# Fitting a nanobody to Syd, edit by edit

The site on protein Syd from Idiomarina loihiensis posed a problem of mixed chemistry. Its helices, strands and loops placed greasy side chains beside charged and polar ones, so a binder had to cover nonpolar surface while compensating any polar groups it cut off from water. All structures and outcomes here were computed, and none came from an assay.

Target sequence: MKTLEESIDALMTRYKENVPVRYTEYVEEWNSPIYGTVIDENTVEWTPCRQPEALNFDDLESALEMSFHQSIKTLFGRWYAGDLALDYQGHTISLLQTQSAEDGERLLENITGHILMKRRLKQPETVFIGLGSEDDGLLVTIDNQSGAVGLEWVGKEQHDVLSDSLAAWLDNCQPQVETDKNS

Starting nanobody: EVQLVESGGGLVQAGGSLRLFCAASGFTVSINYMAWLRQAPGKRREWVALIHSHGWTDYADSVKDRFTISRDNAKNTVSLQMNSLKPEDTAIYFCAAKTMYVFRKSEYDYWGQGTQVTVSS

Modelled complex:
Amino acid sequence: MKTLEESIDALMTRYKENVPVRYTEYVEEWNSPIYGTVIDENTVEWTPCRQPEALNFDDLESALEMSFHQSIKTLFGRWYAGDLALDYQGHTISLLQTQSAEDGERLLENITGHILMKRRLKQPETVFIGLGSEDDGLLVTIDNQSGAVGLEWVGKEQHDVLSDSLAAWLDNCQPQVETDKNS
Amino acid sequence: EVQLVESGGGLVQAGGSLRLFCAASGFTVSINYMAWLRQAPGKRREWVALIHSHGWTDYADSVKDRFTISRDNAKNTVSLQMNSLKPEDTAIYFCAAKTMYVFRKSEYDYWGQGTQVTVSS
């Protein structure tokens, strides 16, 4: 049986094999550890690299008086990478990643905002891990209590459960093969 | 369709104050990230202030303690109170927004067209 770490690493390997040259936005000031060859003023090649220290959720857990599901912490604490363009059962998804420790800090701020919104709306607490590429405001989230991966509109509860666990869901995601860059 | 529209710019004497407004439509300011940036002639656009979805604010060092970003959720607006203005604050000021799910500081999904602020000596 694969651990979540093994599923993440296997996905990263499949991604590199199927998307052998990967591009992301270039901003020199960011000095991201994933940056490779600069293509032009706005574009850089990237390669994933392991976080030397996993993103730390302890302060946020204390501030919010909650524990995050371990799958969330493992996902965002394992690699620095660009966002991964994935297909899941015909649906186009962007799996969110951090490109640096500074991105990690901002990710935690954004997660805080999402949790506070869920509390204001009295909805079950979820954490976003991806975006549905086809529709504005469609999120892929993890339910913090159960670990279930689901679809969720911003400001609404999960309406469609995709998998009982992140590891199983990742094992069924495929890298999106680039077909037409002009959109 | 998302639109951000700035207003409140103008000419003001050094030491004076102005308040800028950014009205948003097709986009909810209270659950997303809103920012002000500015661009002086011949210079790169620079970040000025940010208000997070949960209400935290952050400021560039050059404007800290002089400028205050705030939002009005009922009107779906963000404002920038600018006090103790200096000639070097002269710039076009842009309202910008990003969704809660884009967390790199310099990437914004939506931009206004800008409003001119001119501070005379």

Residues were numbered sequentially along each chain, without an antibody scheme. Each mutant was compared with the parent sequence, meaning the best design up to that point.

## S53H, M100S and E107Y

Once S53H in CDR2 and M100S and E107Y in CDR3 were made, the binder was predicted to grip Syd more loosely than the parent sequence did. Neither design could be placed reliably on the target, so contacts offered no explanation.

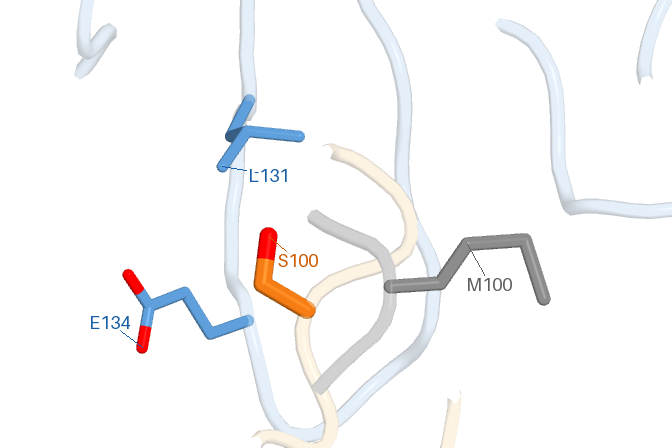
M100S near target L131 and E134, with the old binder laid onto the new pose (old side chain gray, new orange, target residues blue). Throughout, dashed lines are the polar contacts of just the one model drawn; a bond that most other predictions lack is treated as absent in the text.

## M100V and F103I

Relative to the parent sequence, M100V and F103I weakened the modelled association. Both shrank hydrophobic CDR3 side chains, but the binding geometry remained too uncertain to show whether that mattered.

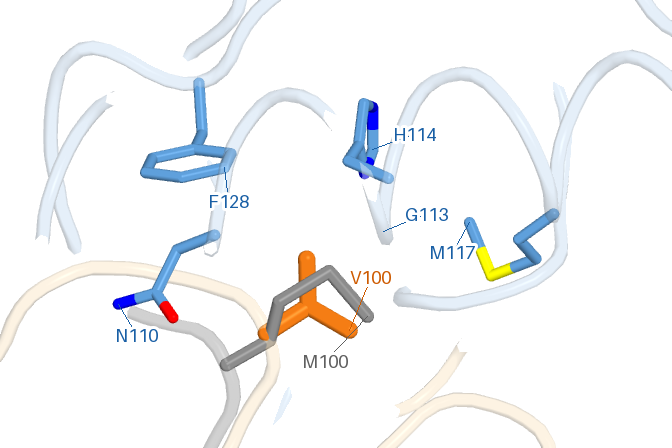
M100V with target N110, G113, H114, M117 and F128.

## W56R, M100I and S106T

Predicted binding after W56R, M100I and S106T was slightly better, and all three were carried forward. The binder now had a definite placement, with its I100 resting against target N110, G113 and H114 and hydrogen-bonding through its backbone to N110. Glycine leaves room on a helix surface, which isoleucine plausibly filled. Binder R56 and T106 made no consistent contact, although their contribution could not be excluded.

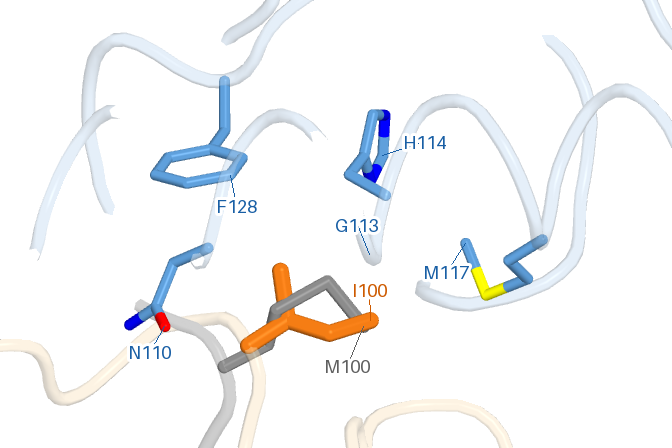
M100I with target N110, G113, H114, M117 and F128.

## T106M

The T106M mutant seemed, by computation, to bind less strongly than the parent sequence. The threonine had lacked a stable target partner, yet methionine left the whole placement uncertain. Contacts did not explain this; an effect on CDR3 shape was one possibility.

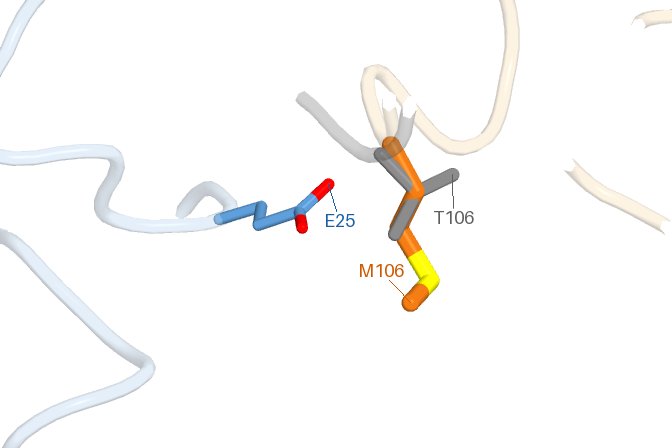
T106M near target E25, with the old binder laid onto the new pose.

## S30G, I100M and T106S

For S30G, I100M and T106S, the expectation was probably weaker binding. In the parent sequence, S30 had only grazed target V154, while I100 lay against the helix bearing target G113. The mutant had no dependable placement. Flexible methionine may have fitted less snugly, but the edits were not separated.

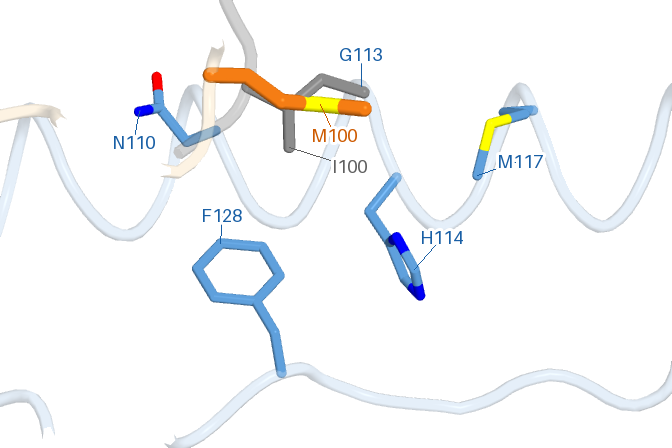
I100M with target N110, G113, H114, M117 and F128.

## Y101F and T106S

Predicted affinity after Y101F and T106S was reduced. Binder Y101 had hydrogen-bonded to target H114 and nestled against F128, L139 and V154, whereas the mutant's geometry was unresolved. Phenylalanine kept the ring without the hydroxyl, suggesting a lost hydrogen bond, though T106S could also have been responsible.

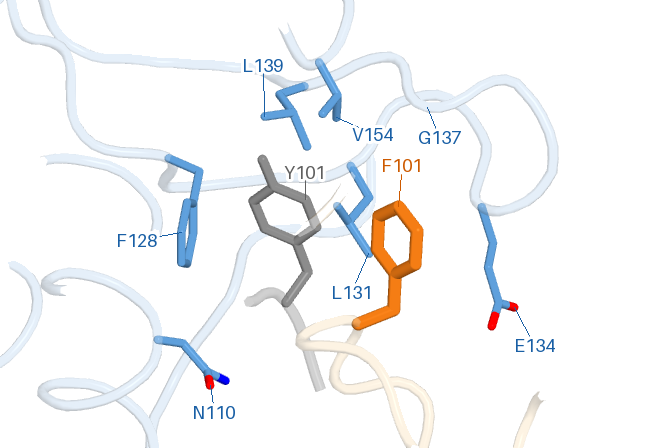
Y101F with target N110, F128, L131, E134, G137, L139 and V154.

## I100V and T106S

With I100V and T106S in place, the modelled grip was looser than that of the parent sequence. No clear binding arrangement emerged. Valine, a carbon smaller than isoleucine, may have covered target N110, G113 and H114 less fully. However, this mutant shared T106S with the previous two, so serine might have contributed to each result.

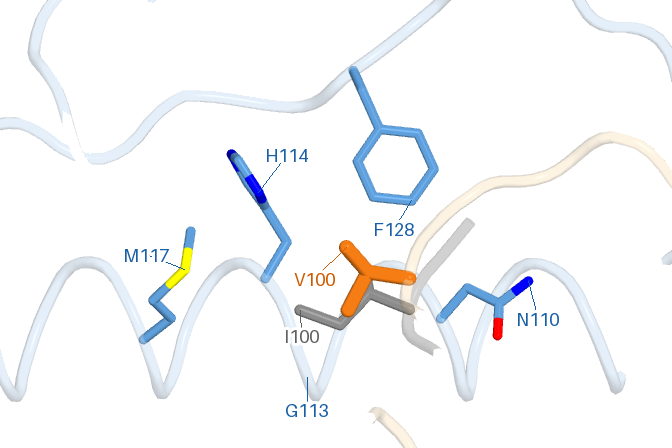
I100V with target N110, G113, H114, M117 and F128.

## H54T and V102R

Together, H54T and V102R greatly strengthened the predicted association, and both entered the parent sequence. Binder H54 had merely brushed target L116, whereas T54 sat against T112. Binder V102 had lacked a regular partner, whereas R102 leaned on target L131, a reminder that arginine has a hydrocarbon stem as well as a charge.

The binder's unedited H52 also gained packing against target E109 and N110 and a hydrogen bond to N110. The smaller threonine perhaps let CDR2 settle closer, but neither edit was tested alone.

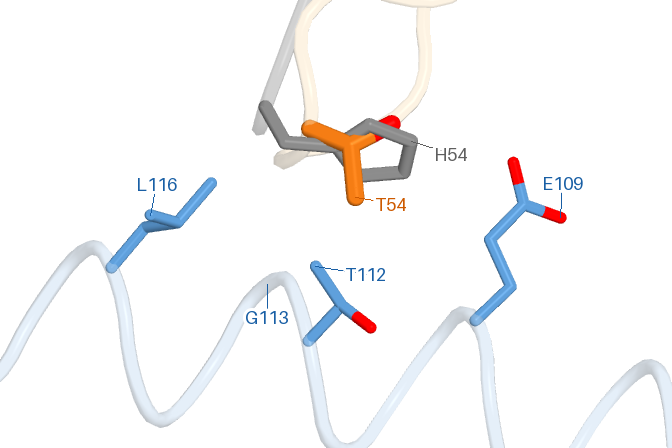
H54T with target E109, T112, G113 and L116, the old binder laid onto the new pose.

## R56D and R102V

Computed binding after R56D and R102V was far worse. In the parent sequence, R56 now lay against target E109 and formed a salt bridge with it, while R102 covered target L131. The mutant could not be positioned with confidence. Aspartate likely introduced repulsion between like charges, and valine may have been too short to reach the leucine.

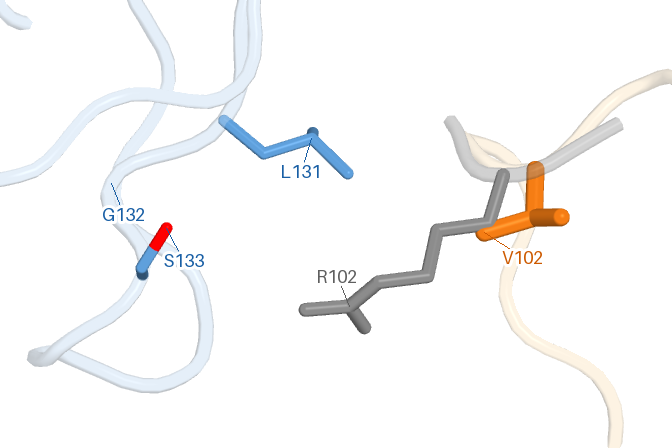
R102V with target L131, G132 and S133.

## T54L and F103N

The T54L and F103N mutant appeared in the model to bind less strongly. Binder F103 had lain among target L96, D103, R106, L107 and N110. Asparagine instead hydrogen-bonded to target D83, R106 and the Q97 backbone. Binder L54 touched target E109 as well as T112.

Elsewhere, binder H52 lost its hold on target E109 and N110, while binder Y33 and R104 gained hydrogen bonds to target N110 and T24, respectively. The new bonds apparently did not repay the losses, perhaps because polar groups must first give up their bonds to water.

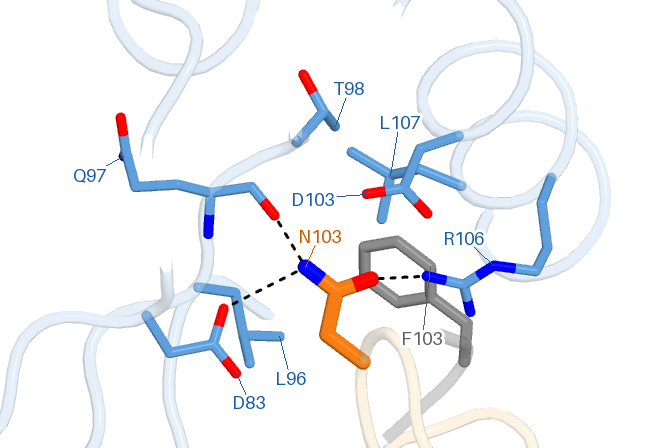
F103N with target D83, L96, Q97, T98, D103, R106 and L107.

## I31D and F103W

For I31D and F103W, binding was expected to be stronger, and both edits were kept. In CDR1, D31 preserved the isoleucine's contact with target M117 and added a salt bridge to R120. Binder W103 retained packing against target L96, D103, R106 and L107, though not N110, and hydrogen-bonded to target D103, as its ring NH allowed. Each edit thus added a polar interaction while keeping most or all of the packing, and either could have driven the gain.

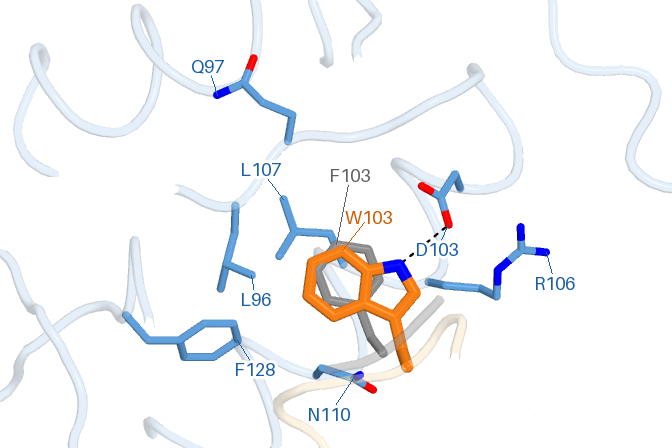
F103W with target L96, Q97, D103, R106, L107, N110 and F128.

## R56Y

Modelled affinity fell after R56Y. Arginine's salt bridge and packing with target E109 disappeared, and tyrosine found no lasting partner. Binder H52 and T54 also lost contact with E109. This isolated edit suggested that the positive charge helped hold CDR2 against the helix.

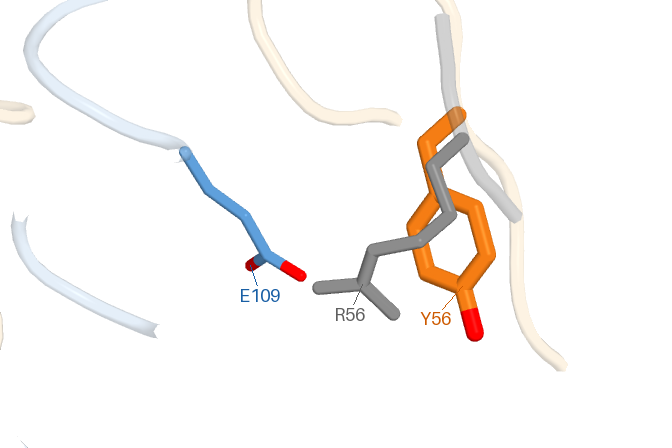
R56Y with target E109.

## S30W, D31W and Y101Q

Once S30W, D31W and Y101Q were made, the predicted grip was about as tight as before, and the parent sequence was retained. Binder S30 had only skimmed target R120; the new tryptophans together covered target M117, R120, L121, V154 and G155, but the salt bridge to R120 was gone. Binder Q101 left the tyrosine's partners for target L131, E134 and G137, hydrogen-bonding to the E134 backbone.

Among other shifts, binder R102 gained a salt bridge to target E134, while binder H52 lost target N110. Gains and losses seemingly cancelled.

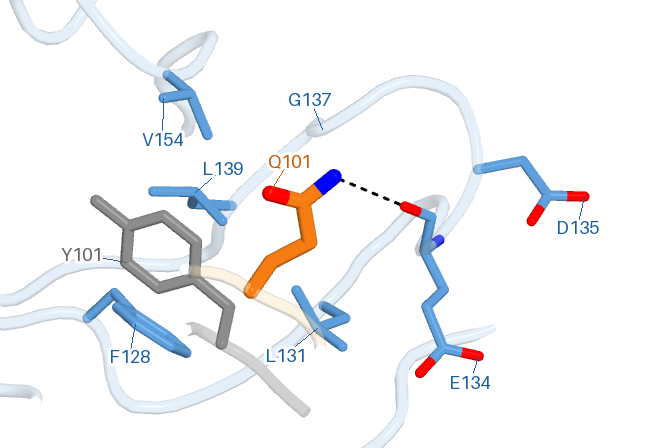
Y101Q with target F128, L131, E134, D135, G137, L139 and V154.

## H52R, R102Y and W103Q

Relative to the parent sequence, H52R, R102Y and W103Q sharply weakened the computed association. The replaced residues had engaged target E109 and N110, L131, and the patch around L96, respectively, and no trustworthy placement survived. The loss could not be assigned to any single edit.

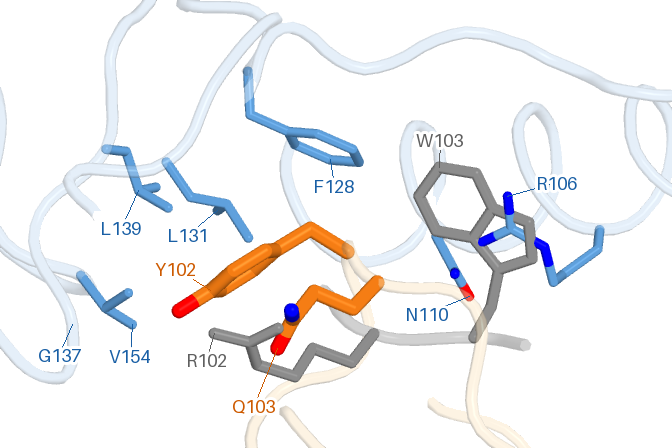
R102Y and W103Q with target R106, N110, F128, L131, G137, L139 and V154, the old binder laid onto the new pose.

## What Syd asked of a binder

The best design carried I31D, H54T, W56R, M100I, V102R, F103W and S106T, and was predicted to bind far better than the start.

Final sequence: EVQLVESGGGLVQAGGSLRLFCAASGFTVSDNYMAWLRQAPGKRREWVALIHSTGRTDYADSVKDRFTISRDNAKNTVSLQMNSLKPEDTAIYFCAAKTIYRWRKTEYDYWGQGTQVTVSS

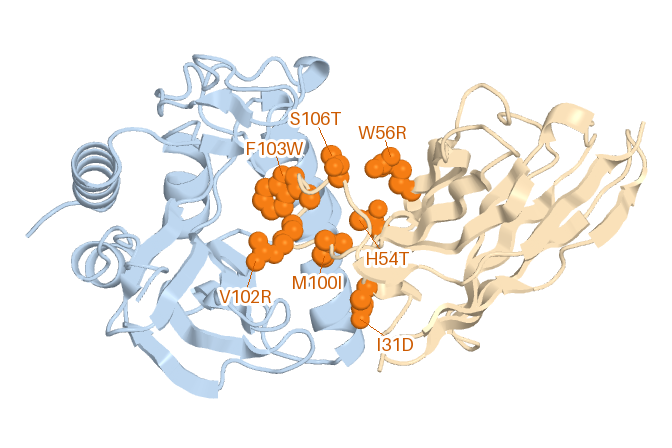
The final complex, with the target pale blue, the binder pale orange and side chains differing from the start as orange spheres.

The predictions favored a CDR3 that packed broadly: isoleucine at 100 against target G113, tyrosine at 101 beside target H114 and F128, arginine at 102 over target L131, and a large aromatic hydrogen-bond donor at 103. Glutamine at 101 was tolerated alongside the CDR1 tryptophans.

Around this core, they favored complementary charges, pairing binder D31 with target R120, binder R56 with target E109, and the unedited binder R104 with target D83 and D103. Binder Y33 and H52 hydrogen-bonded to target N110, while compact threonines at 54 and 106 met target T112 and W30, respectively.

The predictions argued against losing the positive charge at 56, placing methionine at 106, or shrinking the side chains at 100 and 103. Only positions 56 and 106 were edited alone, so the other preferences remained inferences from combined edits and modelled contacts.